Side-chain variants of a minibinder against a sensory box histidine kinase/response regulator

Target sequence: MSKRALVIEDNELVRETLKALLEFLNFEVITAENGEIALEKFVSQLNSNNFFDVILVDLVMPGMSGKEVIQELKKYDPNVNALISSGYFNDSSIVEYEKLGFKGVLNKPYTLEELKEVLKKLNLI

Starting sequence of the 64-residue minibinder: MTKEEMIEKYSRLGGVDRDFMRRGVETLIAVFGEAGLAALFELFPDEFARIFRRRDAKDKRRRQ

The predicted pose of the binder on its target:
């Protein structure tokens, strides 16, 4: 059974690239261009008993931030595996995101191998 | 492969506007790095060609 991913990213090129990378890694991928659409898709899938194994979300987006999106998603599924992506992490930011329940961080720029390493730590590949 | 080589190759392969391709390549370099993106392009040449063709056609339609 394929693992399922939700990719939340406002830039269409980046979003399509991440979809292709995760599909290469044998994920079924749903994408969302903002937090509002992500919430709609998440709830719709949950109501159909289609759970996500991982959420990949960009920290900085117009409207809802990645942090706000994950806080809302956890109201529906507190155990969701959320990975946050940003170019602005430091050590204290990492600790803060762990307290919010993020399971991993992707510091831009990151390689396919770094993405695979984070997913392996979550036993998703 | 360098940034300029990626722009030239995939603009030619996809029939994509060079300035549009440059903006796309620069955006992806910010996420994956120049060497990282080059490796991705080598792994998935047809997928990236298709993505850029689709986006360029969409962009042209919007401007007409």
């Amino acid at each position: 059974m394929s693992k399922r991913a939700l990719v939340i990213e406002d830039n269409e090129l980046v979003r399509e690239t991440l979809k292709a990378l995760l599909e290469f890694l044998n994920f079924e991928v749903i994408t969302a261009e903002n937090g509002e659409i992500a919430l709609e898709k998440f709830v719709s899938q949950l109501n159909s008993n289609n759970f996500f194994d991982v959420i990949l979300v960009d920290l900085v987006m117009p409207g809802m931030s990645g942090k706000e999106v994950i806080q809302e998603l956890k109201k529906y599924d507190p155990n969701v595996n959320a990975l946050i992506s940003s170019g602005y992490f430091n050590d204290s930011s990492i600790v803060e995101y762990e307290k919010l329940g993020f399971k991993g961080v992707l510091n831009k720029p990151y390689t396919l191998e770094e993405l695979k390493e984070v997913l392996k730590k979550l036993n998703l590949i | 492969m360098t940034k300029e080589e990626m722009i030239e190759k995939y603009s030619r392969l996809g029939g994509v506007d060079r300035d549009f391709m440059r903006r796309g390549v620069e955006t992806l370099i910010a996420v994956f790095g120049e060497a990282g993106l080059a490796a991705l392009f080598e792994l998935f040449p047809d997928e990236f060609a298709r993505i850029f063709r689709r986006r360029d056609a969409k962009d042209k339609r919007r401007r007409q």

The site on the target, a sensory box histidine kinase/response regulator, is largely helical. Target Leu13, Val14, Thr17, Leu18, Ala20, Leu21 and Phe24 form a mostly nonpolar surface, bordered by Asn11 and the acidic Glu12 and Glu16. Beside it lie the target loop from Lys108 to Thr111 and the helical Leu112. The starting binder meets this site with helices 2, 3 and 4 and the loop residue Phe44.

All structures and outcomes here are computed, so the rankings reflect predicted interfaces and not measured affinities. Each step edits the parent sequence, meaning the best design up to that point, and is compared with it.

Step 1 combines p.Thr27Ile in helix 2 with p.Pro45Ile in helix 4, and predicted affinity falls sharply. In the parent, binder Thr27 only grazes target Asn11 and Val14, and binder Pro45 has no consistent partner. The variant cannot be placed reliably on the target. Such sparse contacts do not explain the loss, although an effect on the binder's own shape is possible.

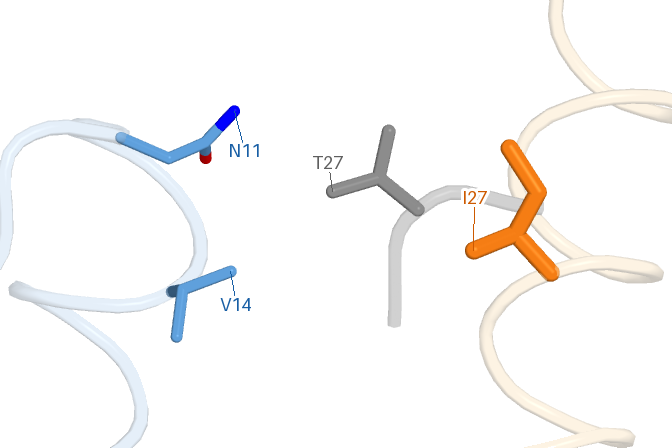
The p.Thr27Ile variant laid onto the parent's pose near target Asn11 and Val14, with the old side chain gray, the new one orange and target residues blue. These views use one predicted model apiece and draw its polar contacts as dashes; the description keeps to bonds found in a majority of the models.

Step 2, p.Leu28Ile in helix 2 with p.Phe52Ile in helix 4, ranks far worse. Binder Leu28 rests against target Leu13, Val14 and Thr17, whereas Ile28 misses Val14. Binder position 52 still meets target Leu13. Packing also shifts elsewhere, with binder Leu40 exchanging target Leu112 for Thr17. Branching close to the backbone may fit position 28 poorly, but either edit could be responsible.

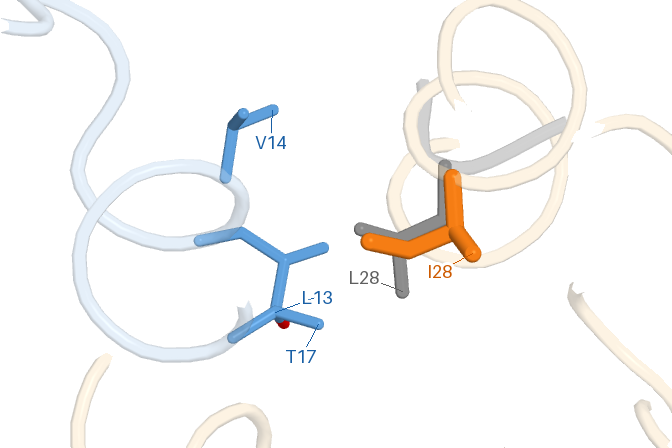
The p.Leu28Ile edit with target Leu13, Val14 and Thr17.

Step 3 introduces p.Phe32Trp in helix 2 and p.Glu47Asn in helix 4, giving a predicted loss. Binder Phe32 sits among target Thr17, Leu18, Leu21 and Tyr110. Tryptophan keeps these partners and adds target Val14, but binder Leu28 loses target Thr17, and Asn47 only brushes the target Ala20 that Glu47 lay against. The larger ring may crowd its neighbours even as it reaches more of the site.

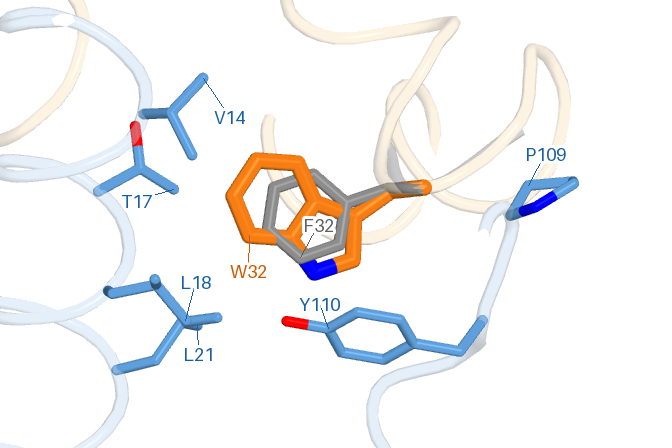
The p.Phe32Trp edit among target Val14, Thr17, Leu18, Leu21, Pro109 and Tyr110.

Step 4, p.Lys58His in helix 4, leaves predicted affinity about the same, and the parent sequence is retained. The salt bridge from binder Lys58 to target Glu12 gives way to a marginal contact. This ion pair appears to contribute little, perhaps because water competes for both charges.

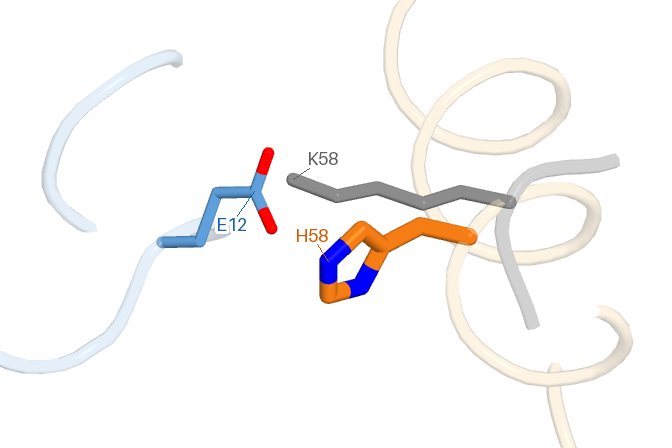
The p.Lys58His edit beside target Glu12.

Step 5 pairs p.Phe32Val with p.Ile51Arg in helix 4 and is far inferior by the score. Valine gives up the ring's packing and only skims target Pro109 and Tyr110, while binder Leu40, Phe44 and Glu47 lose target Leu112, Leu21 and Ala20, respectively. Binder Arg51 keeps the contact with target Glu16 and adds a salt bridge to it. The new charge pair probably cannot make up for the lost nonpolar burial.

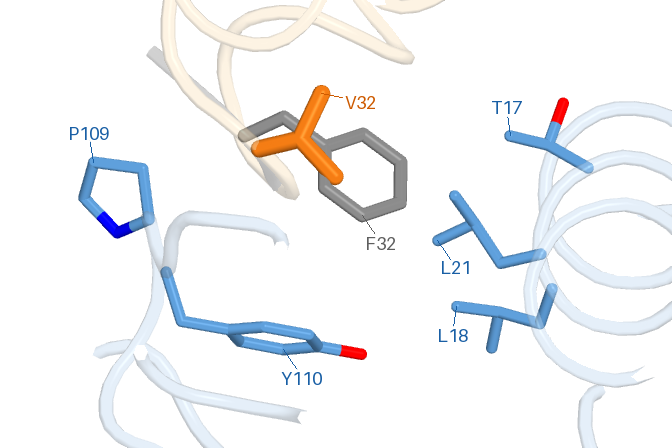
The p.Phe32Val edit with target Thr17, Leu18, Leu21, Pro109 and Tyr110.

Step 6 makes p.Leu43Glu in helix 3 and p.Glu47Ile, and predicted affinity rises. Both edits enter the parent sequence. Binder Leu43 grazes target Leu112, and Glu43 is similarly peripheral to target Phe24 and Leu112. Binder Ile47 touches target Ala20 more lightly than Glu47 does. The added packing comes from binder Phe44, which now reaches target Leu112, so the benefit may be indirect and cannot be assigned to one edit.

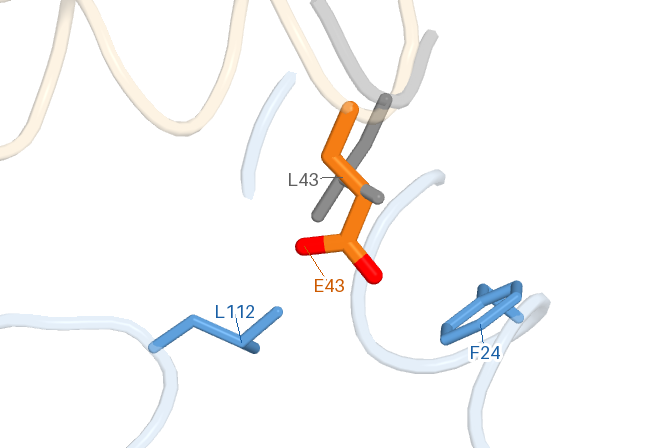
The p.Leu43Glu edit near target Phe24 and Leu112.

Step 7, p.Leu40Tyr in helix 3 with p.Ile47Val, is expected to reduce affinity greatly. Like leucine, binder Tyr40 lies against target Leu21 and Leu112, and it adds a hydrogen bond to the backbone of the latter. Binder position 47 remains at the fringe of target Ala20. The contacts do not account for the loss, though a bulky ring with a polar hydroxyl may be costly to accommodate between leucines.

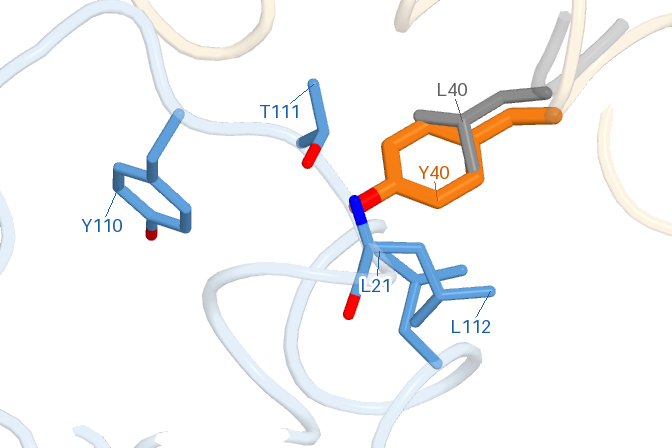
The p.Leu40Tyr edit with target Leu21, Tyr110, Thr111 and Leu112.

Step 8 joins p.Val31Ile in helix 2 to p.Leu40Val and ranks worse. Binder Ile31 preserves the packing with target Val14 and Tyr110 and the main-chain hydrogen bond to Tyr110, and also reaches target Lys108. The shorter Val40 nearly withdraws from target Leu21 and Leu112, and binder Phe32 loses target Leu18. Insufficient reach at position 40 is a plausible cause, although it is not isolated.

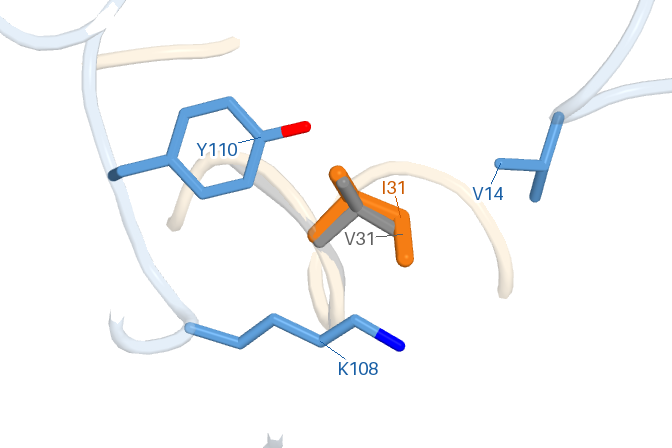
The p.Val31Ile edit beside target Val14, Lys108 and Tyr110.

Step 9 is p.Phe32Asp alone, and the predicted loss is large. Where the parent's ring contacts target Thr17, Leu18, Leu21 and Tyr110, the variant yields no dependable bound arrangement. This single edit shows that the model is sensitive to binder position 32, presumably because a short carboxylate neither fills the nonpolar hollow nor tolerates burial there.

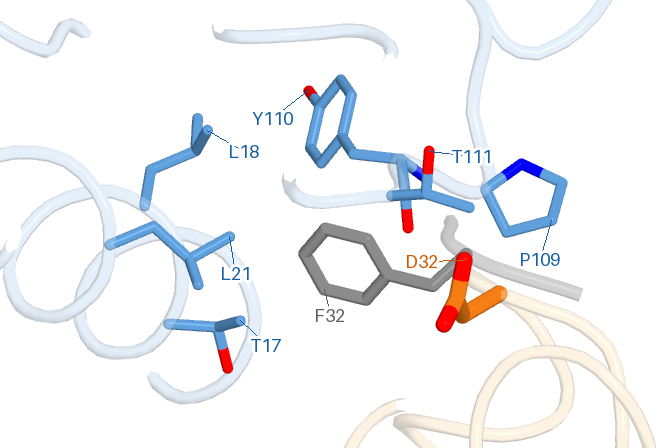
The p.Phe32Asp edit with target Thr17, Leu18, Leu21 and Pro109 to Thr111.

Step 10, p.Ile51Leu, ranks about level with the parent sequence and is not kept. Binder Ile51 lightly touches target Leu13, Glu16, Thr17 and Ala20, while leucine settles against Glu16. The two isomers seem to serve this part of the site equally well.

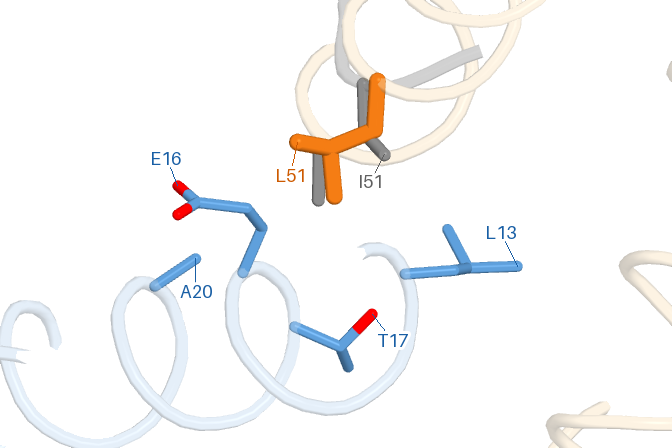
The p.Ile51Leu edit near target Leu13, Glu16, Thr17 and Ala20.

Step 11 combines p.Phe32Ile with p.Arg55Trp in helix 4, and predicted affinity falls steeply. Of the phenylalanine's partners, Ile32 retains only target Tyr110, and binder Phe44 loses target Leu21. Binder Trp55 replaces the salt bridge to target Glu12 with packing and still covers target Leu13. Together with step 5, this suggests that hydrophobicity alone is insufficient at position 32, though both variants carry a second edit.

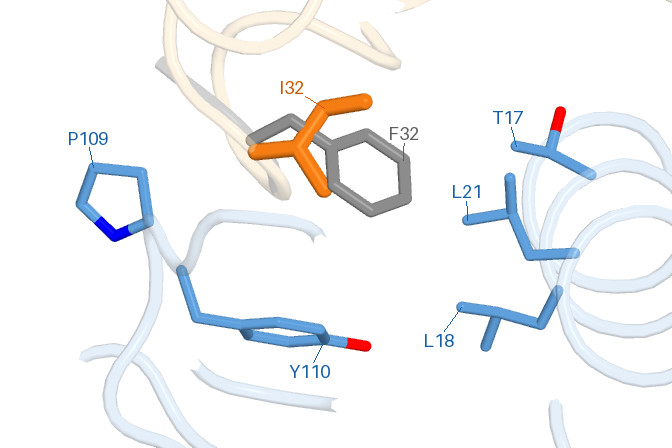
The p.Phe32Ile edit among target Thr17, Leu18, Leu21, Pro109 and Tyr110.

Step 12, p.Glu43Asn, produces no clear change in predicted affinity, so Glu43 stays. Its faint contacts with target Phe24 and Leu112 disappear with asparagine. The gain in step 6 is therefore unlikely to depend on a negative charge at binder position 43.

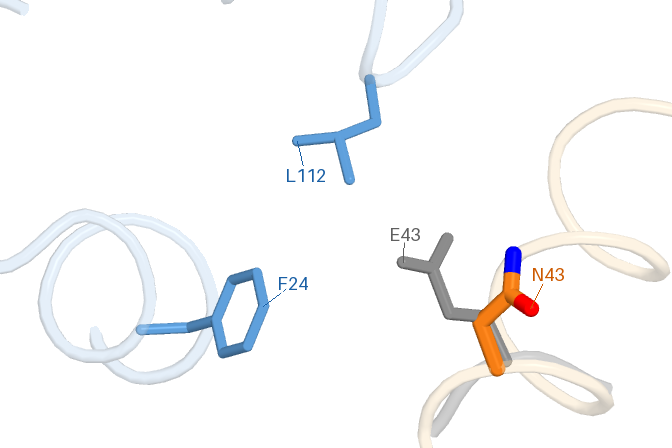
The p.Glu43Asn edit with target Phe24 and Leu112.

Step 13, p.Arg55Ala, is expected to enhance affinity and is carried forward. Alanine gives up the salt bridge to target Glu12 but still meets target Leu13, while binder Leu28 loses target Thr17. No new contact explains the gain. One possibility is that immobilizing and partly desolvating a long, charged side chain beside a leucine costs more than the ion pair returns.

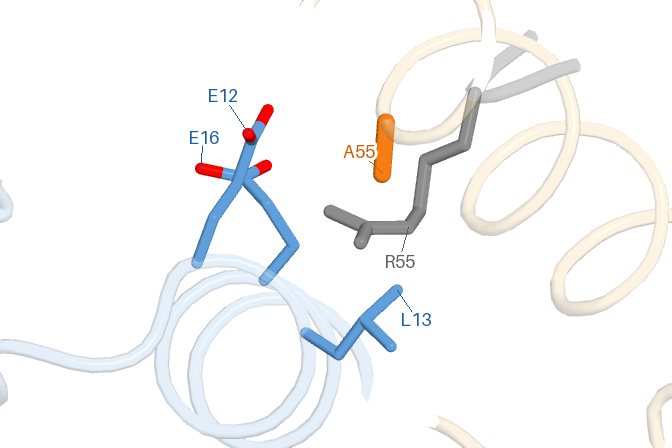
The p.Arg55Ala edit beside target Glu12, Leu13 and Glu16.

Step 14 applies p.Leu28Ile and p.Ile47Val, and the variant is markedly inferior by the score. As in step 2, binder Ile28 keeps target Leu13 but loses Val14, and binder Leu40 moves from target Leu112 to Thr17. Binder Val47, like isoleucine, scarcely reaches target Ala20. The recurring shift points to position 28, but Val47 also accompanies the large loss in step 7 and may contribute.

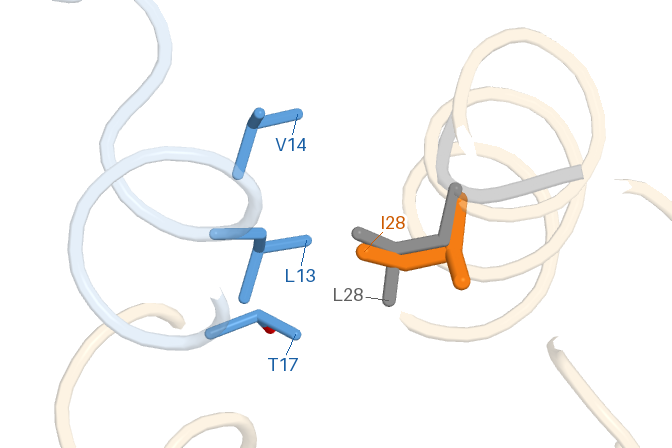
The p.Leu28Ile edit against target Leu13, Val14 and Thr17.

Step 15 brings together p.Phe48Met and p.Ala55Leu, both in helix 4, for a predicted gain, and the variant becomes the parent sequence. Methionine maintains the contact with target Thr17, and leucine covers target Glu12 as well as Leu13. Binder Arg54 gains a salt bridge to target Glu16, while binder Val31 loses target Lys108. Leucine may bury more surface than alanine without the cost of a charge, though the edits are not tested separately.

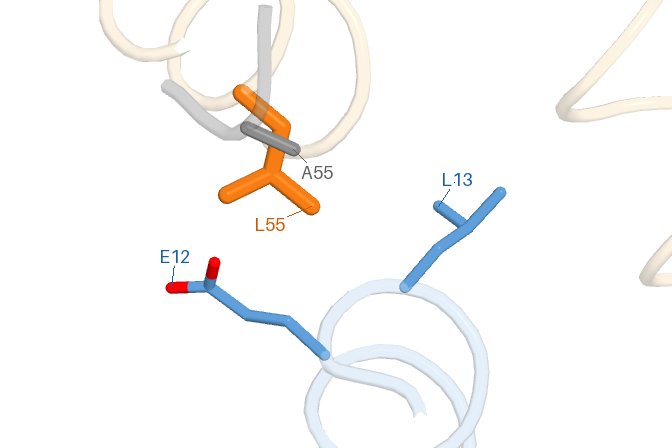
The p.Ala55Leu edit with target Glu12 and Leu13.

Step 16, p.Leu40Ala with p.Glu43Asp, ranks worse. Neither new residue holds a stable contact, so the packing of binder Leu40 against target Leu21 and Leu112 is gone. Because position 43 sheds its faint contacts without penalty in step 12, the missing leucine is the likelier cause.

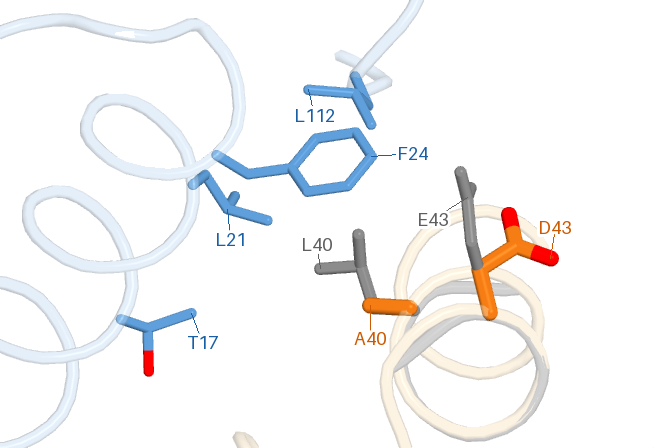
The p.Leu40Ala and p.Glu43Asp edits near target Thr17, Leu21, Phe24 and Leu112.

Step 17 couples p.Gly33Ser in a binder loop with p.Met48Glu, and predicted affinity falls by a wide margin. Serine sits more closely against target Pro109 than glycine does, but Glu48 leaves target Thr17. Binder Leu40, Phe52 and Leu55 also lose target Leu112, Leu13 and Glu12, respectively, despite new contacts at target Ala20 and Lys108. A charge facing the nonpolar surface may displace helix 4, and replacing glycine could also strain the loop.

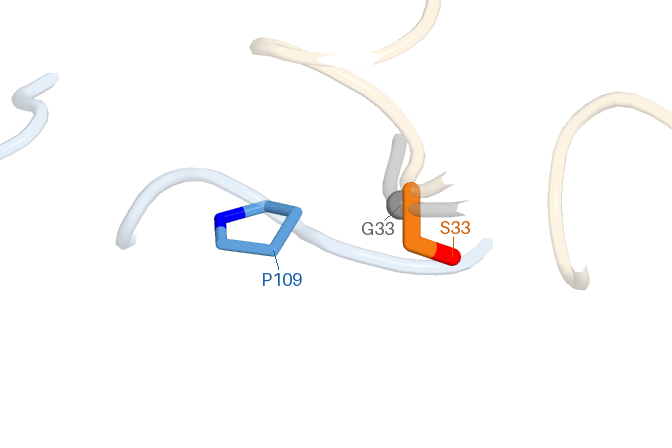
The p.Gly33Ser edit beside target Pro109.

Step 18, p.Asp56Glu with p.Ala57Glu in helix 4, is essentially neutral by the score and is not adopted. Neither binder position engages the target before or after, consistent with side chains that face solvent.

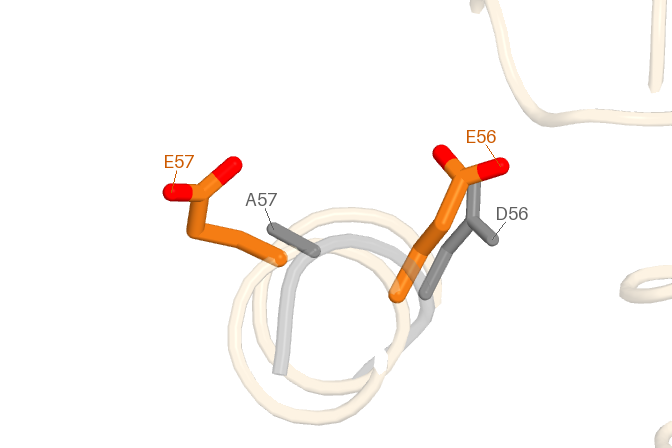
The p.Asp56Glu and p.Ala57Glu edits, with no target residue near enough to be drawn.

The best design overall is that of step 15, which differs from the start by p.Leu43Glu, p.Glu47Ile, p.Phe48Met and p.Arg55Leu. It ranks far better than the starting design, and its interface is predicted with confidence.

Final sequence: MTKEEMIEKYSRLGGVDRDFMRRGVETLIAVFGEAGLAALFEEFPDIMARIFRRLDAKDKRRRQ

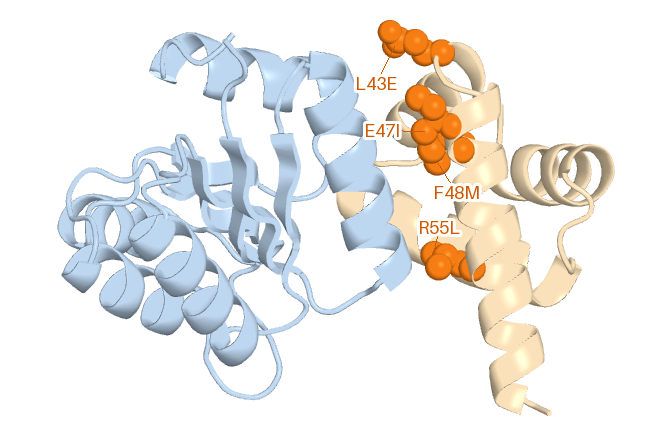
The final complex, with the target pale blue, the binder pale orange and side chains that differ from the start as orange spheres.

Against this target, the predictions favor closely fitted nonpolar side chains. At the centre, binder Phe32 spans target Thr17, Leu18, Leu21 and Tyr110. Binder Leu28 covers target Leu13, Val14 and Thr17, and binder Val31 contributes packing and a backbone hydrogen bond at target Tyr110. Binder Leu40 and Phe44 cover target Leu21 and Leu112, with Phe44 extending to target Phe24. Along binder helix 4, the favored combination is Ile47, Met48, isoleucine or leucine at 51, Phe52 and Leu55.

The predictions disfavor variants with smaller, charged or bulkier residues at binder position 32, isoleucine at 28, a shortened side chain or tyrosine at 40, valine at 47 or glutamate at 48, although only Asp32 among these is tested alone. Salt bridges to target Glu12 appear dispensable, and binder positions 43 and 56 to 58 tolerate some polar substitution.